Designing a minibinder against a DinB family protein

The target is a DinB family protein from Planctomycetota, possibly a single domain of it. Its site combines helices rich in aromatic side chains with largely hydrophobic strands and a few loop residues.

Target sequence: MDPYQALVQEFDQEMANTRTVLARIPEDKLDWKVHPKSNTLRWVGSHLASIPQWVDLAFRTDSLDVAPVGGEPYKNPEAESVAAMLRIFDQNVETARGILSSVKADEFWKPWSLLRGGTVLFTMPRWQVVRTFVINHTIHHRGHLCVYLRLLDVPVPGMYGPSADDPG

Starting binder, 73 residues: QLELVERQLEQLRRTIERYAAGNPELRRRYESILAEAEAARRAAGDDDARVFAIFTEIGALARLLMDHLGIEI

The binder meets the site with its first and third helices and both chain ends. Every structure and binding outcome here comes from computation, not experiment. Each variant is built on, and compared with, the baseline: the best design so far.

1. Before L12D+Y19M goes on an order sheet, tell me: does it hurt binding? Prediction: Yes, binding suffers badly. In the binder's first helix, Asp12 keeps leucine's contact with target Phe122 and adds a hydrogen bond to the backbone of target Thr123, while Met19 only grazes target Leu121, where tyrosine rested. Burying a charge beside an aromatic ring may cost more than the bond repays, though either substitution could be responsible.

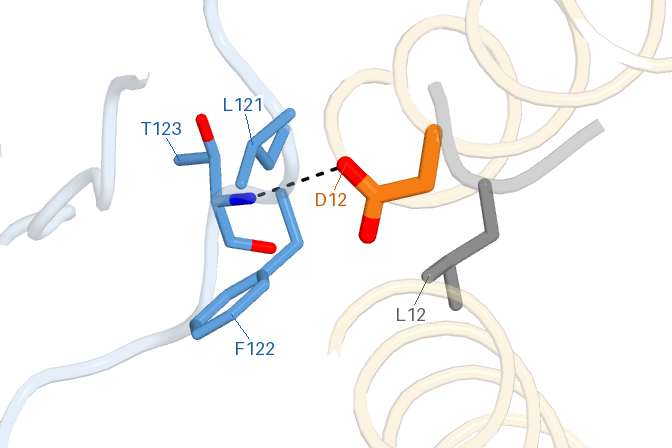
L12D beside target Leu121, Phe122 and Thr123, with the old side chain gray, the new one orange and target residues blue. These views use one predicted model apiece and draw its polar contacts as dashes; the discussion ignores those that don't recur across predictions.

2. How does affinity change with I71V+I73Y? Prediction: It falls sharply. In the binder's tail, Val71 touches target Val66 just as isoleucine did. Tyr73 stays against target Trp54 but trades the target's Val66, Tyr74 and Leu114 for its Phe133 and His137, and its backbone hydrogen bond moves from target His137 to His47. The larger ring seems to reseat the tail.

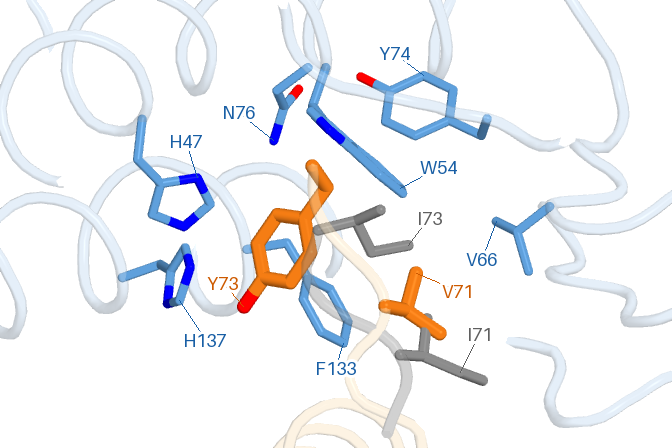
I73Y and I71V near target His47, Trp54, Val66, Tyr74, Phe133 and His137.

3. True or false: I73Y alone would boost affinity? Prediction: False; affinity goes down, though less than with the pair. Binder Tyr73 again leaves the target's Val66, Tyr74 and Leu114, and at the far end binder Gln1 and Leu4 lose target Trp109. Tyrosine appears to fit poorly by itself, and shortening binder Ile71 probably adds to that cost.

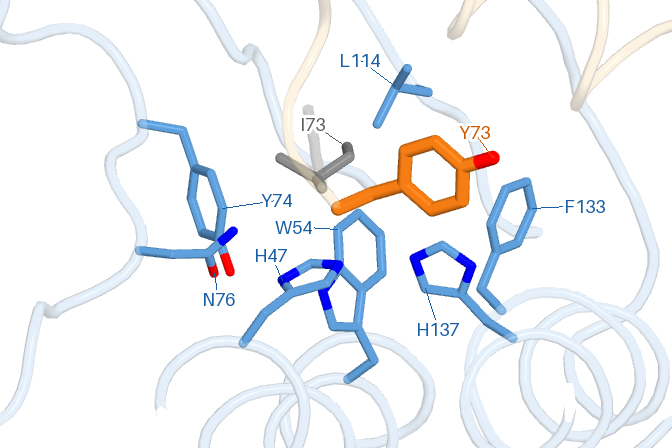
I73Y among target Trp54, Tyr74, Leu114, Phe133 and His137.

4. Might you tell me whether E72R makes this a weaker binder? Prediction: Not weaker; stronger, in fact. Glu72, in the binder's tail, bonded to target Asn76 only through its backbone. Arginine keeps that link and adds a hydrogen bond to target Asn39, plausibly because its long side chain offers donors that glutamate lacks. E72R enters the baseline.

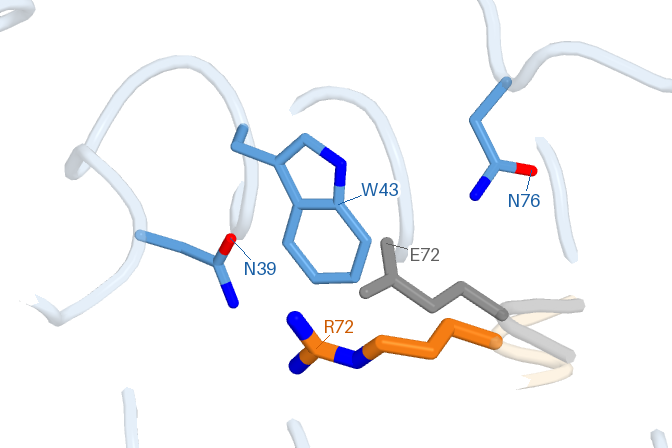
E72R near target Asn39, Trp43 and Asn76.

5. True or false: L4F+R72T strengthens binding? Prediction: False; binding is essentially unchanged. Early in the binder's first helix, Phe4 keeps leucine's contacts with target Trp109 and Pro125 and also reaches the target's Pro111, Thr123 and Met124. Binder Thr72 gives up the bond to target Asn39. A gain may be cancelling a loss, and the baseline stays as it is.

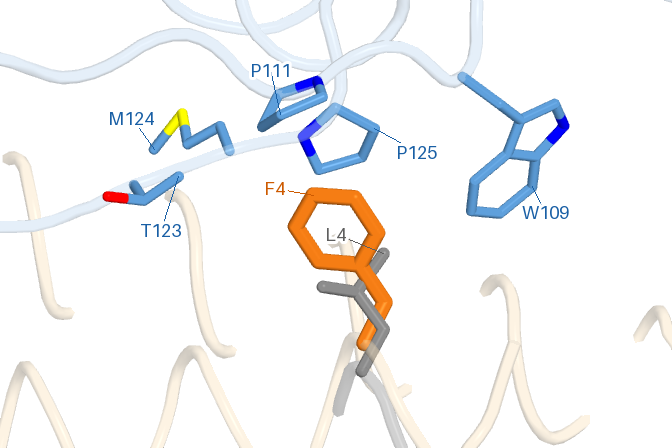
L4F against target Trp109, Pro111, Thr123, Met124 and Pro125.

6. Before Q1I+R18Y is ordered, tell me: does it hurt binding? Prediction: Yes, severely. Binder Ile1 lies against target Trp109, as glutamine did. In the first helix, binder Arg18 only brushed target Thr119, and Tyr18 finds no lasting partner. Binder Gln8 and Arg63 lose packing on target Met124 and His137, respectively, but these modest changes do not explain so large a drop.

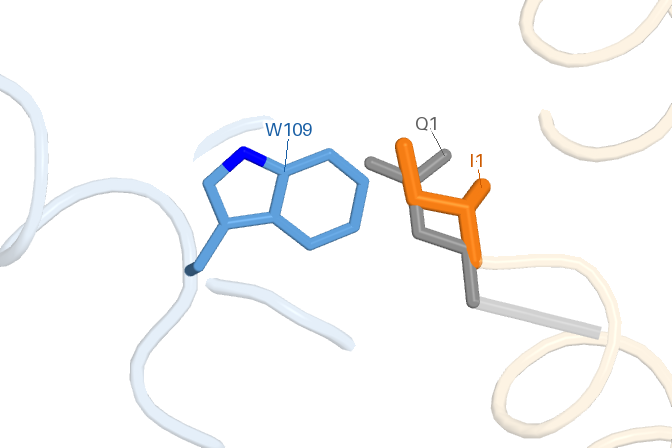
Q1I next to target Trp109.

7. What happens to affinity with Q11V+R63V? Prediction: It holds steady. In the binder's first helix, Val11 still packs against target Phe122 but loses glutamine's hydrogen bond to the backbone of target Thr123. In the third, binder Val63 keeps target Phe133 but drops arginine's contacts with target His137. Those polar links look dispensable, perhaps helped by a new bond from binder Thr15 to the backbone of target Val120. Neither substitution is kept.

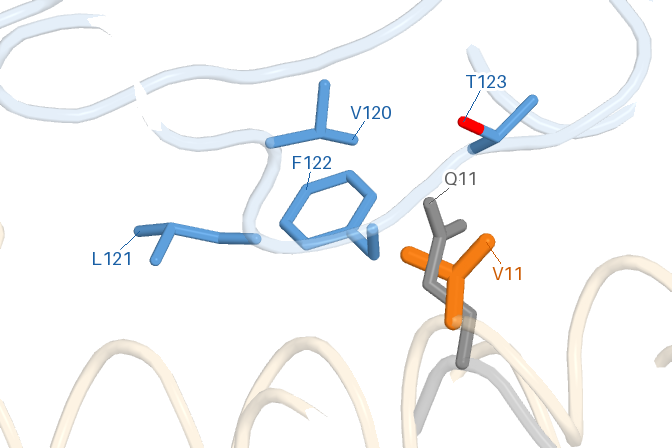
Q11V alongside target Val120, Leu121, Phe122 and Thr123.

8. True or false: F52Q+L69E would boost affinity? Prediction: False; affinity goes down steeply. In the binder's third helix, Phe52 spanned target Trp109 and Trp127, whereas glutamine reaches only Trp127. Binder Glu69 swaps leucine's packing on target Leu121 for a salt bridge with target Arg116. That charge pair apparently cannot make up for the lost hydrophobic cover.

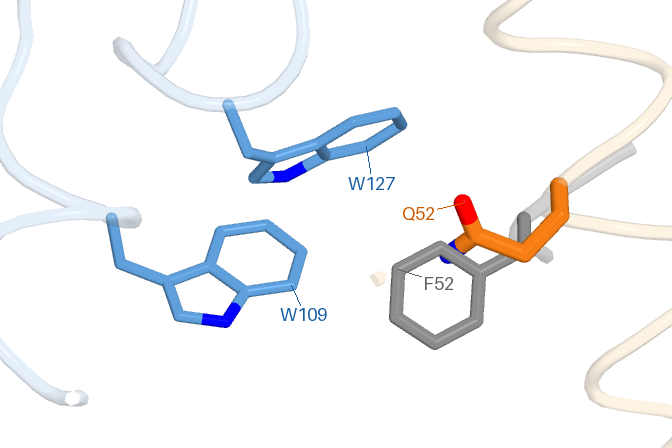
F52Q by target Trp109 and Trp127.

9. I wonder, does Q8H+R72H make this a weaker binder? Prediction: Yes, a weaker binder. His8, in the binder's first helix, loses glutamine's hydrogen bond to target Gln128 and bonds to the backbone of target Thr123 instead. Binder His72 loses the bond to target Asn39 and hardly meets target Asn76. Histidine may lack the reach for these partners, though the two effects cannot be separated.

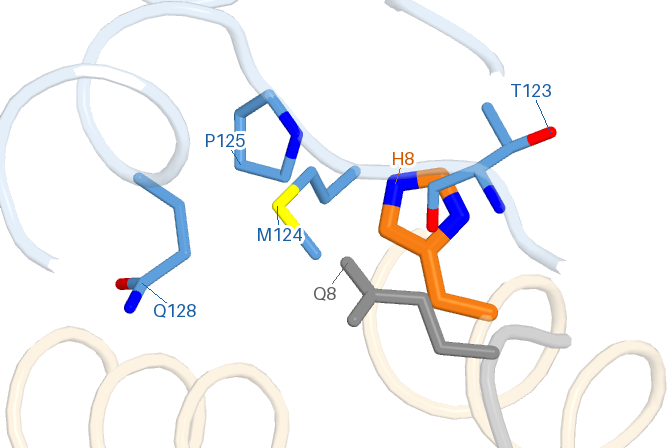
Q8H near target Thr123, Met124, Pro125 and Gln128.

10. True or false: I73L strengthens binding? Prediction: False; binding is about the same. The binder's last residue keeps target Trp54 and Tyr74, adding contact with target Val66 and a backbone hydrogen bond to target His137. This spot seems to accept either aliphatic isomer more readily than tyrosine. The baseline retains isoleucine.

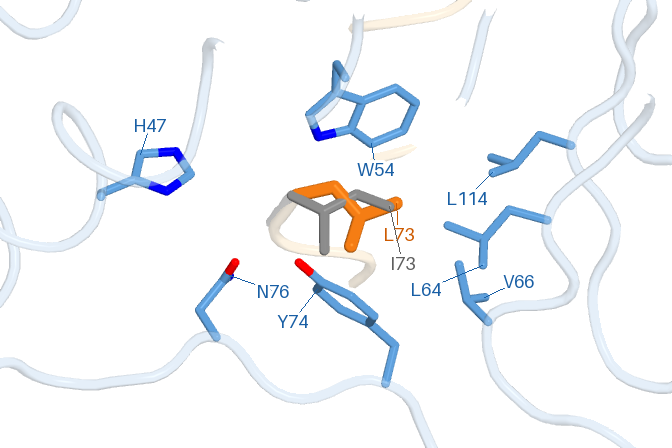
I73L among target His47, Trp54, Val66, Tyr74 and Leu114.

11. Before Q8L+F52I goes on an order sheet, does it hurt binding? Prediction: Yes, binding suffers. Binder Leu8 packs against target Thr123 and Met124 but cannot hydrogen-bond to target Gln128. Binder Ile52 touches target Trp127 without reaching Trp109. Both losses echo earlier variants, suggesting that hydrophobicity alone is not enough, though neither is tested separately.

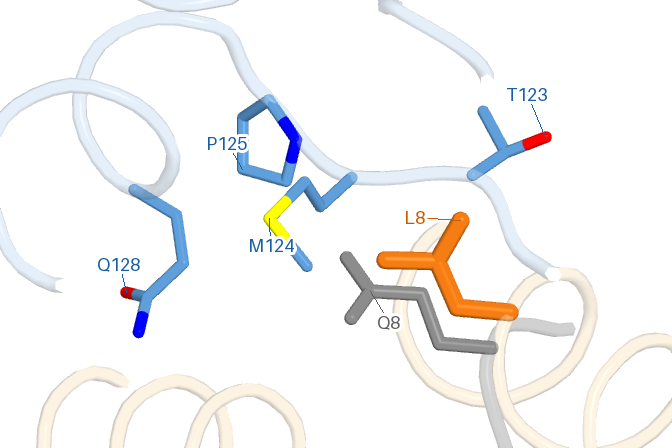
Q8L near target Thr123, Met124, Pro125 and Gln128.

12. How does affinity respond to L12Y+L69K? Prediction: It falls sharply. Binder Leu12 and Leu69 rested on target Phe122 and Leu121, respectively, and the variant has no reliable bound structure from which to read new contacts. Tyrosine might crowd the strand, or lysine might sit poorly on a hydrophobic patch near target Arg116, but both ideas are conjecture.

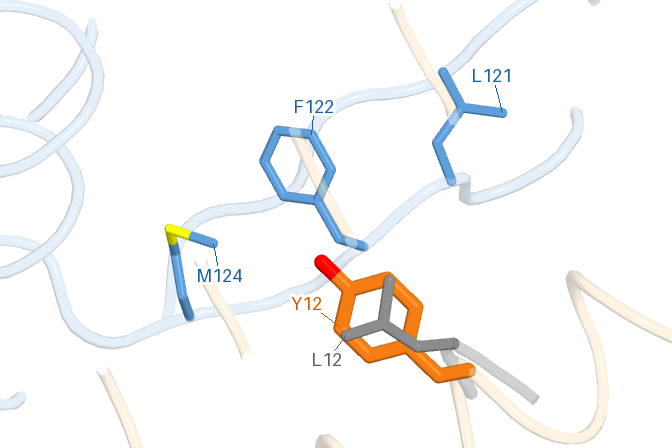
L12Y with target Leu121, Phe122 and Met124.

13. True or false: M66W would boost affinity? Prediction: False; affinity goes far down. From the binder's third helix, Met66 nestles among target Leu114, Phe122 and Phe133. Tryptophan keeps Leu114 and Phe133 but loses Phe122. A flexible chain probably fills this hollow in a way that a broad, rigid ring cannot.

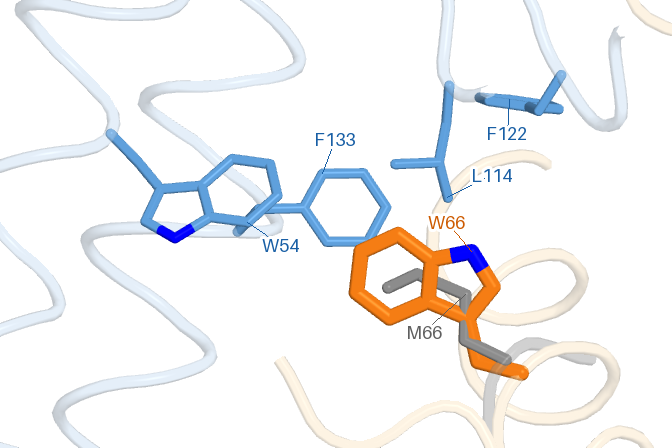
M66W among target Trp54, Leu114, Phe122 and Phe133.

14. Could you tell me whether Y19F+F55M makes this a weaker binder? Prediction: No, a stronger one. Binder Phe19 keeps tyrosine's contact with target Leu121 and adds target Thr119. In the third helix, binder Met55 preserves phenylalanine's contacts with target Trp109, Trp127 and Gln128 and also touches target Pro125, while neighboring binder Thr56 gains target Arg131 and Thr132. Methionine's flexibility may let the helix settle, or dropping the hydroxyl may help; the credit cannot be divided. Both join the baseline.

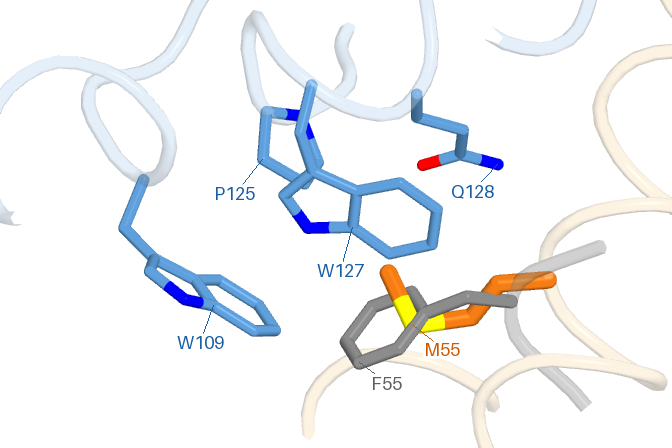
F55M against target Trp109, Pro125, Trp127 and Gln128.

15. True or false: Q11A+F19M strengthens binding? Prediction: False; binding gets much weaker. Binder Gln11 engaged target Phe122 and Thr123, and binder Phe19 covered target Thr119 and Leu121. The variant's placement is too uncertain to assign new contacts. Alanine may be too small where valine was tolerated, and Met19 also appeared in the first variant's steep drop, but neither is isolated.

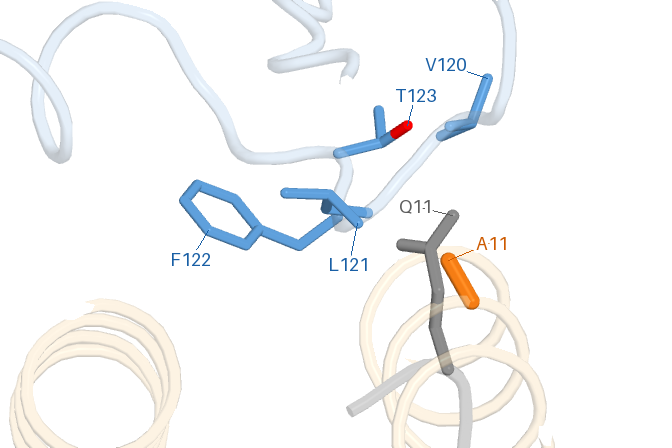
Q11A alongside target Val120, Leu121, Phe122 and Thr123.

The best design is variant 14, carrying Y19F+F55M+E72R. It is predicted to bind far better than the starting design, and its interface is modelled with confidence.

Final sequence: QLELVERQLEQLRRTIERFAAGNPELRRRYESILAEAEAARRAAGDDDARVFAIMTEIGALARLLMDHLGIRI

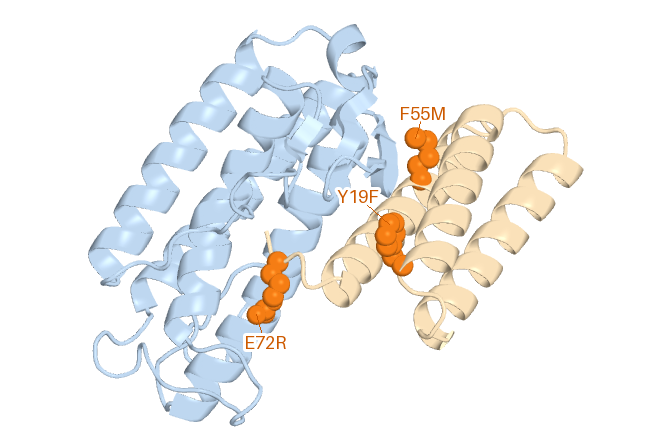
The final complex, with the target pale blue, the binder pale orange and the Y19F, F55M and E72R side chains as orange spheres.

What does this target want from a binder? The predictions favor well-fitted hydrophobic cover of its strands and aromatic residues. Along target Leu121 and Phe122, that means binder Leu12 and Phe19, with leucine retained at 69. Binder Gln8, Gln11 and Thr15 supply hydrogen bonds, although valine at 11 is tolerated in one pairing. Around target Trp109, Pro125 and Trp127, the favored binder set is Leu4, aromatic Phe52 and flexible Met55, while binder Met66 suits the hollow by target Leu114, Phe122 and Phe133. In the binder's tail, the predictions favor Ile71 against target Val66, Arg72 reaching target Asn39, and isoleucine or leucine at 73 against target Trp54 and Tyr74.

The clearest things to avoid are tryptophan at binder position 66 and tyrosine at 73, each predicted to weaken binding alone. Paired substitutions also caution, less conclusively, against charges at 12 or 69, methionine at 19, and replacing Gln8 or Phe52.